# Nanobody mutations against a Dabb family protein

The surface this nanobody covers is mostly helical, with a loop and a short stretch of strand alongside, and it mixes charged side chains with nonpolar patches. It belongs to the target, a Dabb family protein from Segeticoccus rhizosphaerae, shown here as what may be a single domain.

Target sequence: MTIRHIVLFRLREGVSHDDPRVAEAVAGSAGLRTTVPGGEDWRIGADTSGREVSADFGGVGDFETPAVLRAFLTHPDHVAAADRWTRIAVWTVCDLEIPSR

Starting nanobody: QVQLVESGGGPVEAGGSLRLSCAASGRSLDDYTFAWFRQAPGKEREFLSVLFWSSGTTSIADSVKGRFTMSRDPAKITVYLQMNGLKPEDTAVYYCAAWDDYGYPGVKEPDRYKDWGQGTQVTVSS

All structures and changes in binding come from computation, not experiment. Numbering is sequential along each chain, with no antibody scheme applied.

Every mutation is in the nanobody, whose binding loops are CDR1, CDR2 and CDR3. Each mutant is built from and compared with the reference, the best design so far, beginning with the starting nanobody. Mutations are carried forward only when a mutant becomes the reference.

## Threonine 57 to phenylalanine, tyrosine 104 to isoleucine

Problem: What happens when CDR2 and CDR3 each exchange a hydroxyl-bearing residue for a nonpolar one?

Solution: The mutant is expected to be a far weaker binder. In the reference, Thr57 hydrogen-bonds to the backbone of target Thr74 and rests against target Pro76 and Val79. Tyr104 lies over target Val79, Ala82 and Asp83, hydrogen-bonding to the last. The mutant cannot be placed reliably on the target. Losing either hydroxyl could matter, but the two effects cannot be separated.

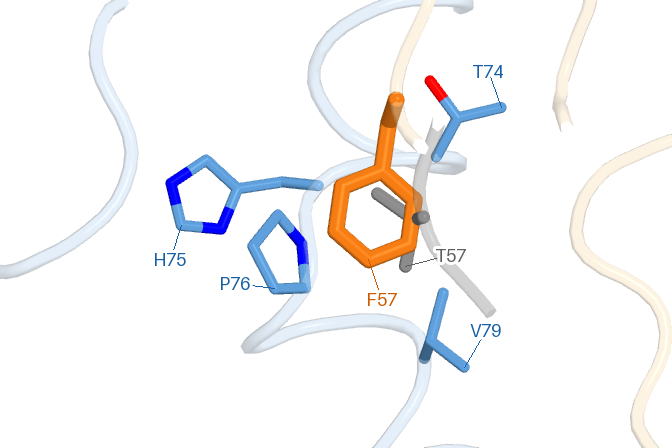
Threonine 57 to phenylalanine near target Thr74, Pro76 and Val79, with the old side chain gray, the new one orange and the target's residues blue. Each close-up shows one of several predicted models, with close polar atoms joined by dashes; a bond that most other predictions lack is treated as absent in the text.

## Tyrosine 102 to tryptophan

Problem: How does a larger aromatic ring fare here in CDR3?

Solution: It is far inferior by the score. Tyr102 nestles against target Arg70, Leu73 and Thr74, whereas tryptophan yields no dependable model of the complex. Its double ring may be the wrong shape for this helical surface.

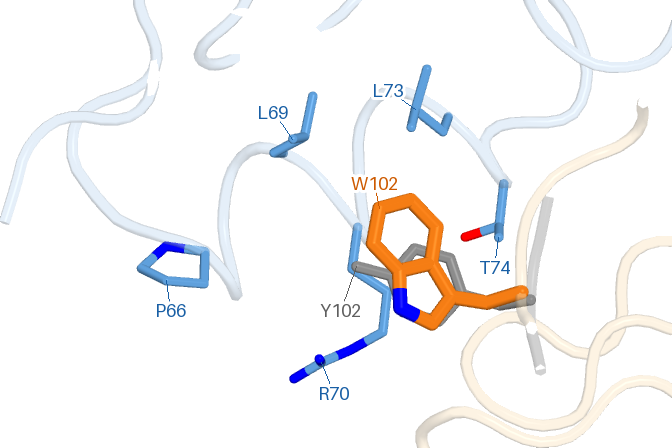
Tyrosine 102 to tryptophan, beside target Arg70, Leu73 and Thr74.

## Glutamate 109 to glutamine

Problem: What follows from removing a negative charge in CDR3?

Solution: A weaker binder is expected. Glu109 has no lasting contact with the target, yet the mutant's placement becomes uncertain. The contacts do not explain this result.

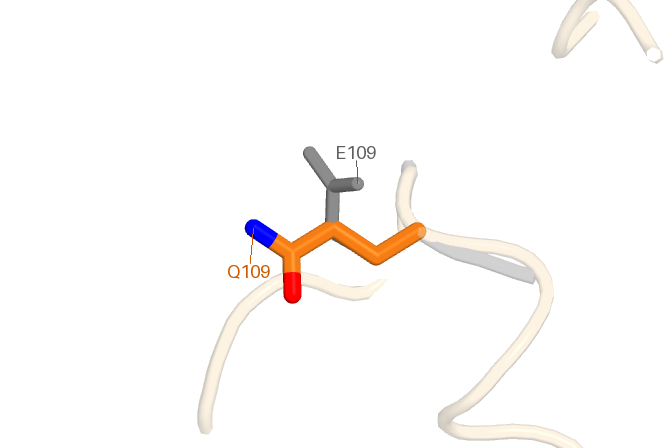
Glutamate 109 to glutamine, overlaid on the reference pose, with no target residue near enough to draw.

## Phenylalanine 52 to tyrosine, threonine 58 to asparagine

Problem: How do two more polar side chains in CDR2 affect the design?

Solution: By the score, this mutant is inferior. Phe52 sits against target Thr74 and Val79, while Thr58 only grazes that valine. No clear binding arrangement emerges for the mutant. An added hydroxyl might be awkward at a largely nonpolar contact, though either mutation could be responsible.

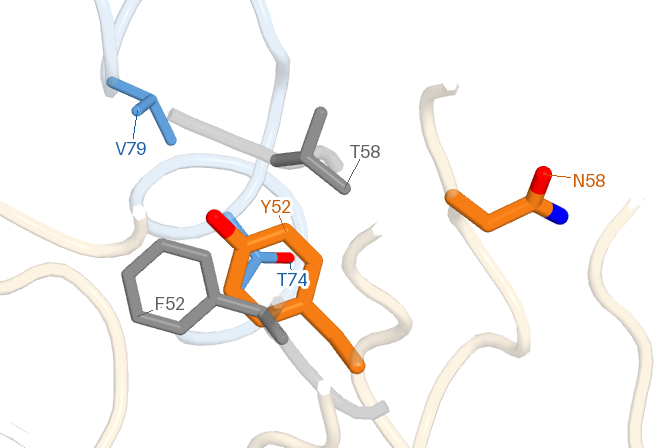
Phenylalanine 52 to tyrosine and threonine 58 to asparagine, with target Thr74 and Val79.

## Tyrosine 104 to leucine

Problem: What does an aliphatic side chain do at this CDR3 position?

Solution: The mutant is expected to bind far more weakly, and its position on the target is unresolved. Leucine has neither the broad ring that covers target Val79 and Ala82 nor a hydroxyl to offer target Asp83. Hydrophobicity alone seems insufficient, which also fits the earlier isoleucine mutant.

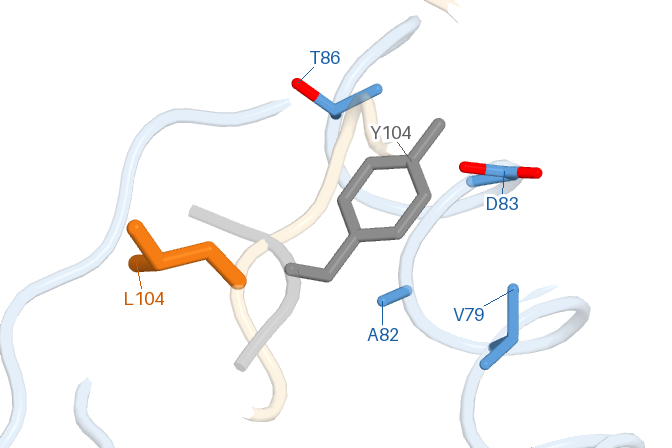
Tyrosine 104 to leucine, among target Val79, Ala82, Asp83 and Thr86.

## Serine 55 to tyrosine

Problem: What if this CDR2 hydroxyl is carried on a long aromatic side chain?

Solution: The result is far inferior by the score. Ser55 touches target Thr74 and hydrogen-bonds to its backbone, but tyrosine gives no trustworthy complex. The ring probably crowds the site and holds its hydroxyl too far out.

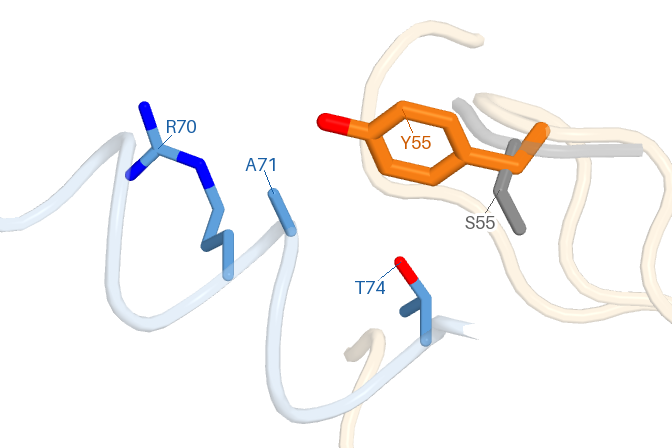
Serine 55 to tyrosine, near target Arg70, Ala71 and Thr74.

## Serine 55 to alanine

Problem: How does the same position respond to a small side chain without a hydroxyl?

Solution: This mutant is expected to be a weaker binder, and its placement is uncertain. Alanine adds no bulk, so the likely cost is the serine's hydrogen bond to the backbone of target Thr74.

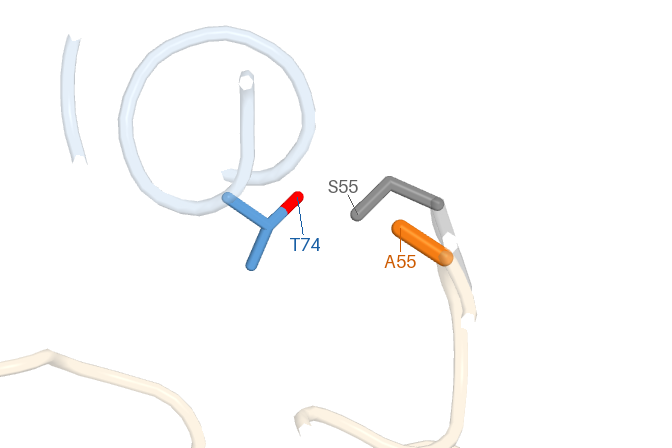
Serine 55 to alanine, next to target Thr74.

## Aspartate 31 to tyrosine

Problem: What comes of trading a CDR1 acid for an aromatic ring?

Solution: A far weaker binder is expected. Asp31 forms a salt bridge with target Arg70, and the mutant has no convincing bound arrangement. Tyrosine can stack on arginine, but apparently that does not replace the attraction between opposite charges here.

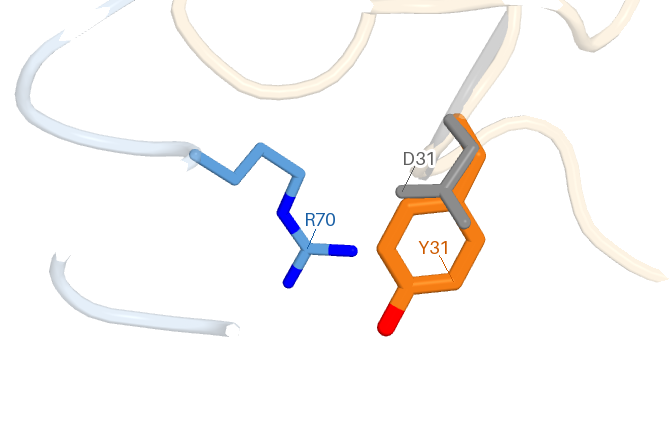
Aspartate 31 to tyrosine, overlaid on the reference pose, with target Arg70.

## Phenylalanine 52 to arginine

Problem: How does a positive charge fare at this CDR2 position?

Solution: The mutant is far inferior by the score. Phe52 offers a nonpolar face to target Thr74 and Val79, while arginine leaves the complex poorly defined. Burying a charge there is probably costly, and target Arg70 may repel it.

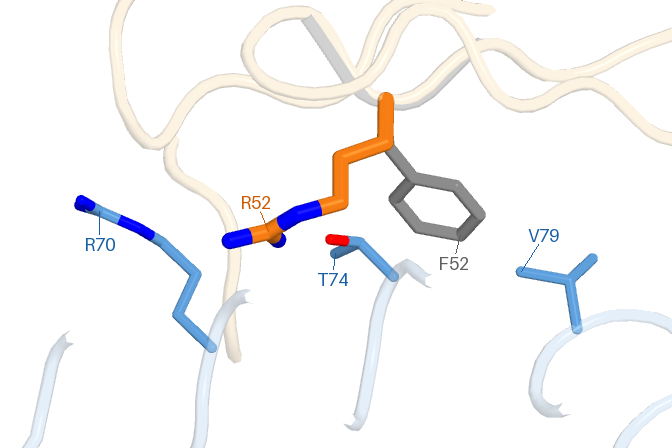
Phenylalanine 52 to arginine, overlaid on the reference pose, with target Arg70, Thr74 and Val79.

## Aspartate 30 to leucine

Problem: What happens when this CDR1 acid becomes nonpolar?

Solution: Binding is expected to be far weaker. Asp30 only brushes target Arg70, yet the mutant cannot be positioned with confidence. So light a contact hardly explains the drop, though negative charge near the arginine may help at a distance.

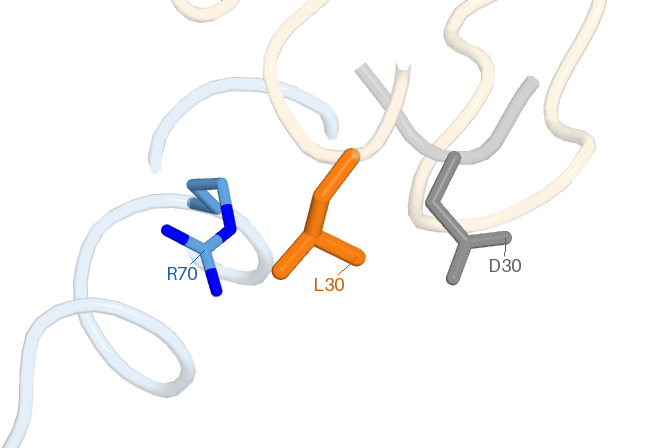
Aspartate 30 to leucine, near target Arg70.

## Serine 55 to valine

Problem: How does a branched, nonpolar side chain do here in CDR2?

Solution: It is far inferior by the score, with no reliable model of the complex. Like alanine, valine cannot reproduce the serine's hydrogen bond to target Thr74. Its branching may add crowding, which would account for the larger loss.

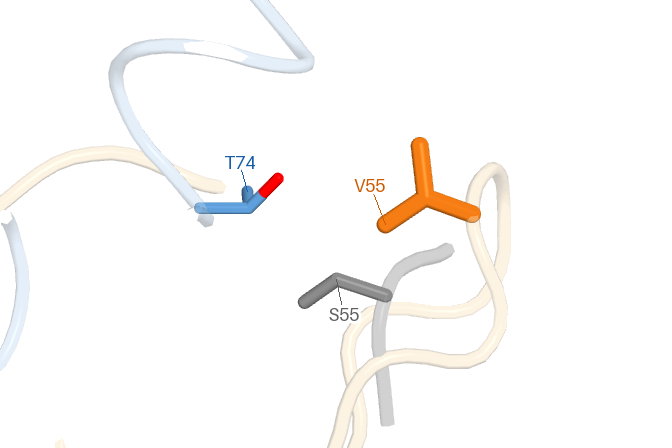
Serine 55 to valine, next to target Thr74.

## Serine 54 to histidine, tyrosine 102 to valine

Problem: What is the effect of adding a ring in CDR2 while removing one from CDR3?

Solution: The mutant is expected to be a far weaker binder. Ser54 makes only glancing contact with target Arg70 and Thr74, whereas Tyr102 rests on both and on target Leu73. The mutant's placement is unclear. Valine may cover too little of that patch, but histidine could share the blame.

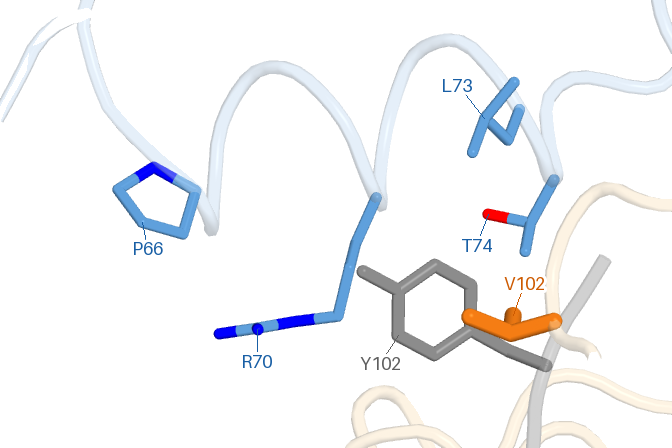
Tyrosine 102 to valine, with target Arg70, Leu73 and Thr74.

## Threonine 58 to histidine

Problem: How does an imidazole ring fare at this CDR2 position?

Solution: The mutant is superior by the score and becomes the reference. Thr58 grazes target Val79, while His58 has no persistent target contact. Elsewhere, binder Tyr104 gains contact with target Thr86, and framework Asp62 loses its salt bridge to target Arg87. The benefit may be indirect, perhaps a small shift in how the nanobody sits.

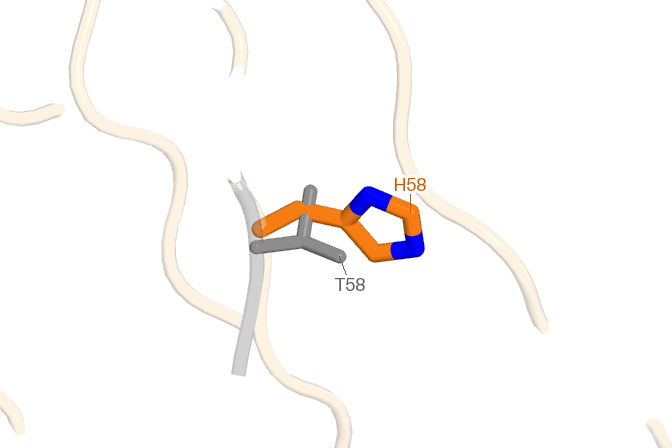
Threonine 58 to histidine, with no target residue near enough to draw.

## Aspartate 31 to threonine

Problem: What does a small, neutral, polar side chain do here in CDR1?

Solution: Far weaker binding is expected. Threonine cannot form the aspartate's salt bridge with target Arg70, and no dependable complex results. Together with the tyrosine mutant, this suggests that a hydroxyl is a poor substitute for the charge.

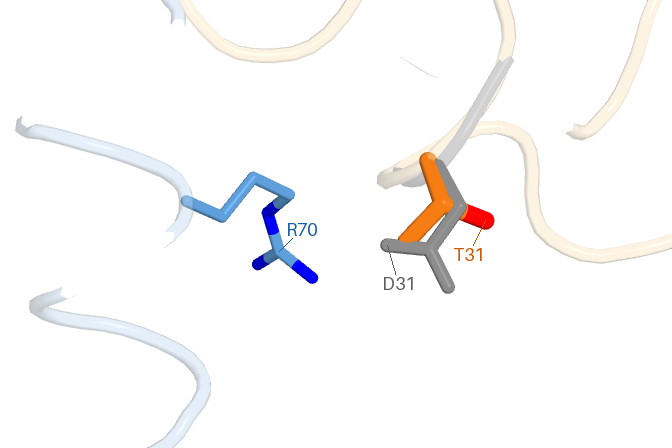
Aspartate 31 to threonine, overlaid on the reference pose, with target Arg70.

## Proline 105 to glutamine

Problem: What follows when a rigid CDR3 residue becomes flexible and polar?

Solution: The mutant is expected to be a stronger binder and takes over as the reference, carrying His58 with it. Pro105 leans against target Trp91. Gln105 keeps that contact and adds a hydrogen bond to the tryptophan's backbone. Proline has no donor, so glutamine plausibly helps by satisfying an exposed backbone group on this strand.

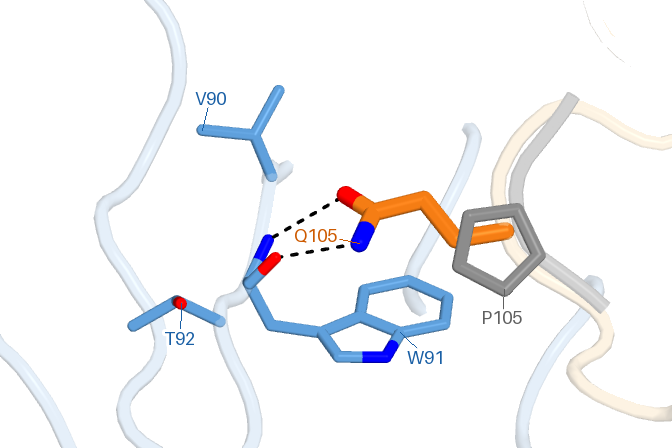
Proline 105 to glutamine, alongside target Val90, Trp91 and Thr92.

## Serine 54 to glutamate

Problem: How does an extra negative charge in CDR2 affect the design?

Solution: By the score, it is inferior. In the current reference, Ser54 sits against target Arg70. Glu54 only skims that arginine and forms no salt bridge, and binder Asp30 loses its own contact with it. The longer acid may disturb a site already served by two aspartates.

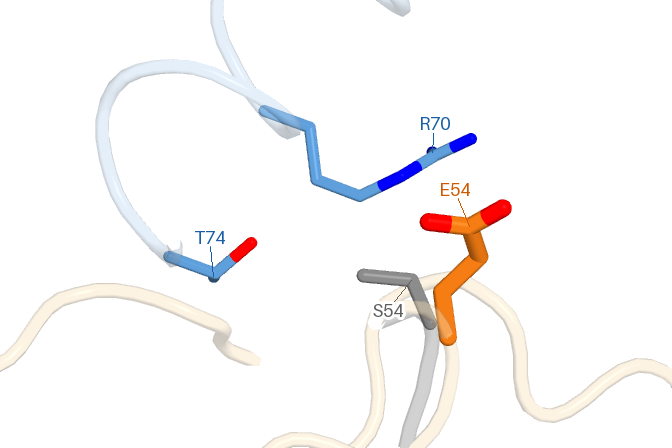
Serine 54 to glutamate, near target Arg70 and Thr74.

## Serine 55 to asparagine, arginine 112 to lysine

Problem: What results from an amide in CDR2 combined with a different basic residue in CDR3?

Solution: A stronger binder is expected, and this mutant becomes the reference. Ser55 by now hydrogen-bonds to both the backbone and side chain of target Thr74. Asn55 keeps both bonds, though not the close packing, consistent with a preference for compact polar residues here. Neither Arg112 nor Lys112 steadily touches the target. The contacts do not explain the gain, and neither mutation can be credited alone.

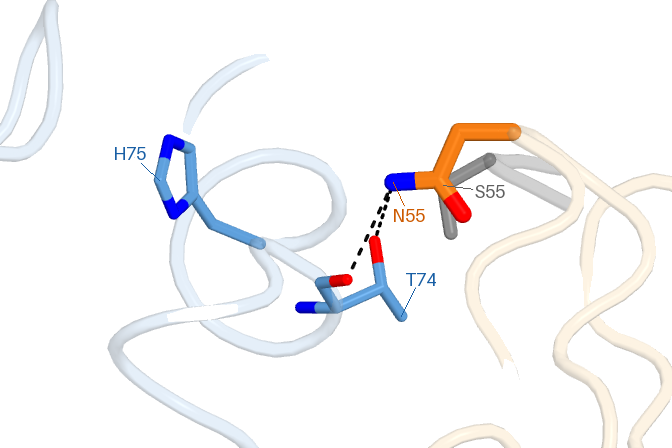
Serine 55 to asparagine, beside target Thr74 and His75.

## The resulting design

The best design overall combines serine 55 to asparagine, threonine 58 to histidine, proline 105 to glutamine and arginine 112 to lysine. It is expected to be a far stronger binder than the starting nanobody, and its interface is modelled with confidence.

Final nanobody: QVQLVESGGGPVEAGGSLRLSCAASGRSLDDYTFAWFRQAPGKEREFLSVLFWSNGTHSIADSVKGRFTMSRDPAKITVYLQMNGLKPEDTAVYYCAAWDDYGYQGVKEPDKYKDWGQGTQVTVSS

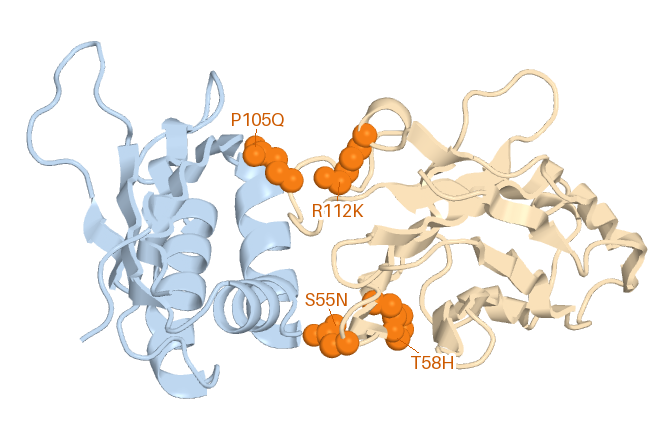
The whole final complex, with the target pale blue, the binder pale orange and the side chains that differ from the start as orange spheres.

## What this target wants from a binder

Around target Arg70, the predictions favor acids at binder positions 30 and 31, with Asp31 making the salt bridge, and a small serine at 54. At target Thr74, they favor compact hydrogen-bonding residues, Asn55 or Ser55 together with Thr57.

Aromatic side chains carry much of the modelled packing: Phe52 on target Thr74 and Val79, Tyr102 on target Arg70 and Leu73, and Tyr104 from target Val79 to Thr86. Target Asp83 takes a hydrogen bond from Tyr104 and a salt bridge from binder Lys108, although that lysine lies near the like charge of target Arg87. At target Trp91, Gln105 is favored, supplying both packing and a backbone hydrogen bond. His58 and Glu109 are preferred without steady target contact.

The predictions argue against neutralizing the CDR1 acids, placing arginine at 52 or glutamate at 54, putting bulky or nonpolar residues at 55, and exchanging Tyr102 for tryptophan or Tyr104 for an aliphatic residue.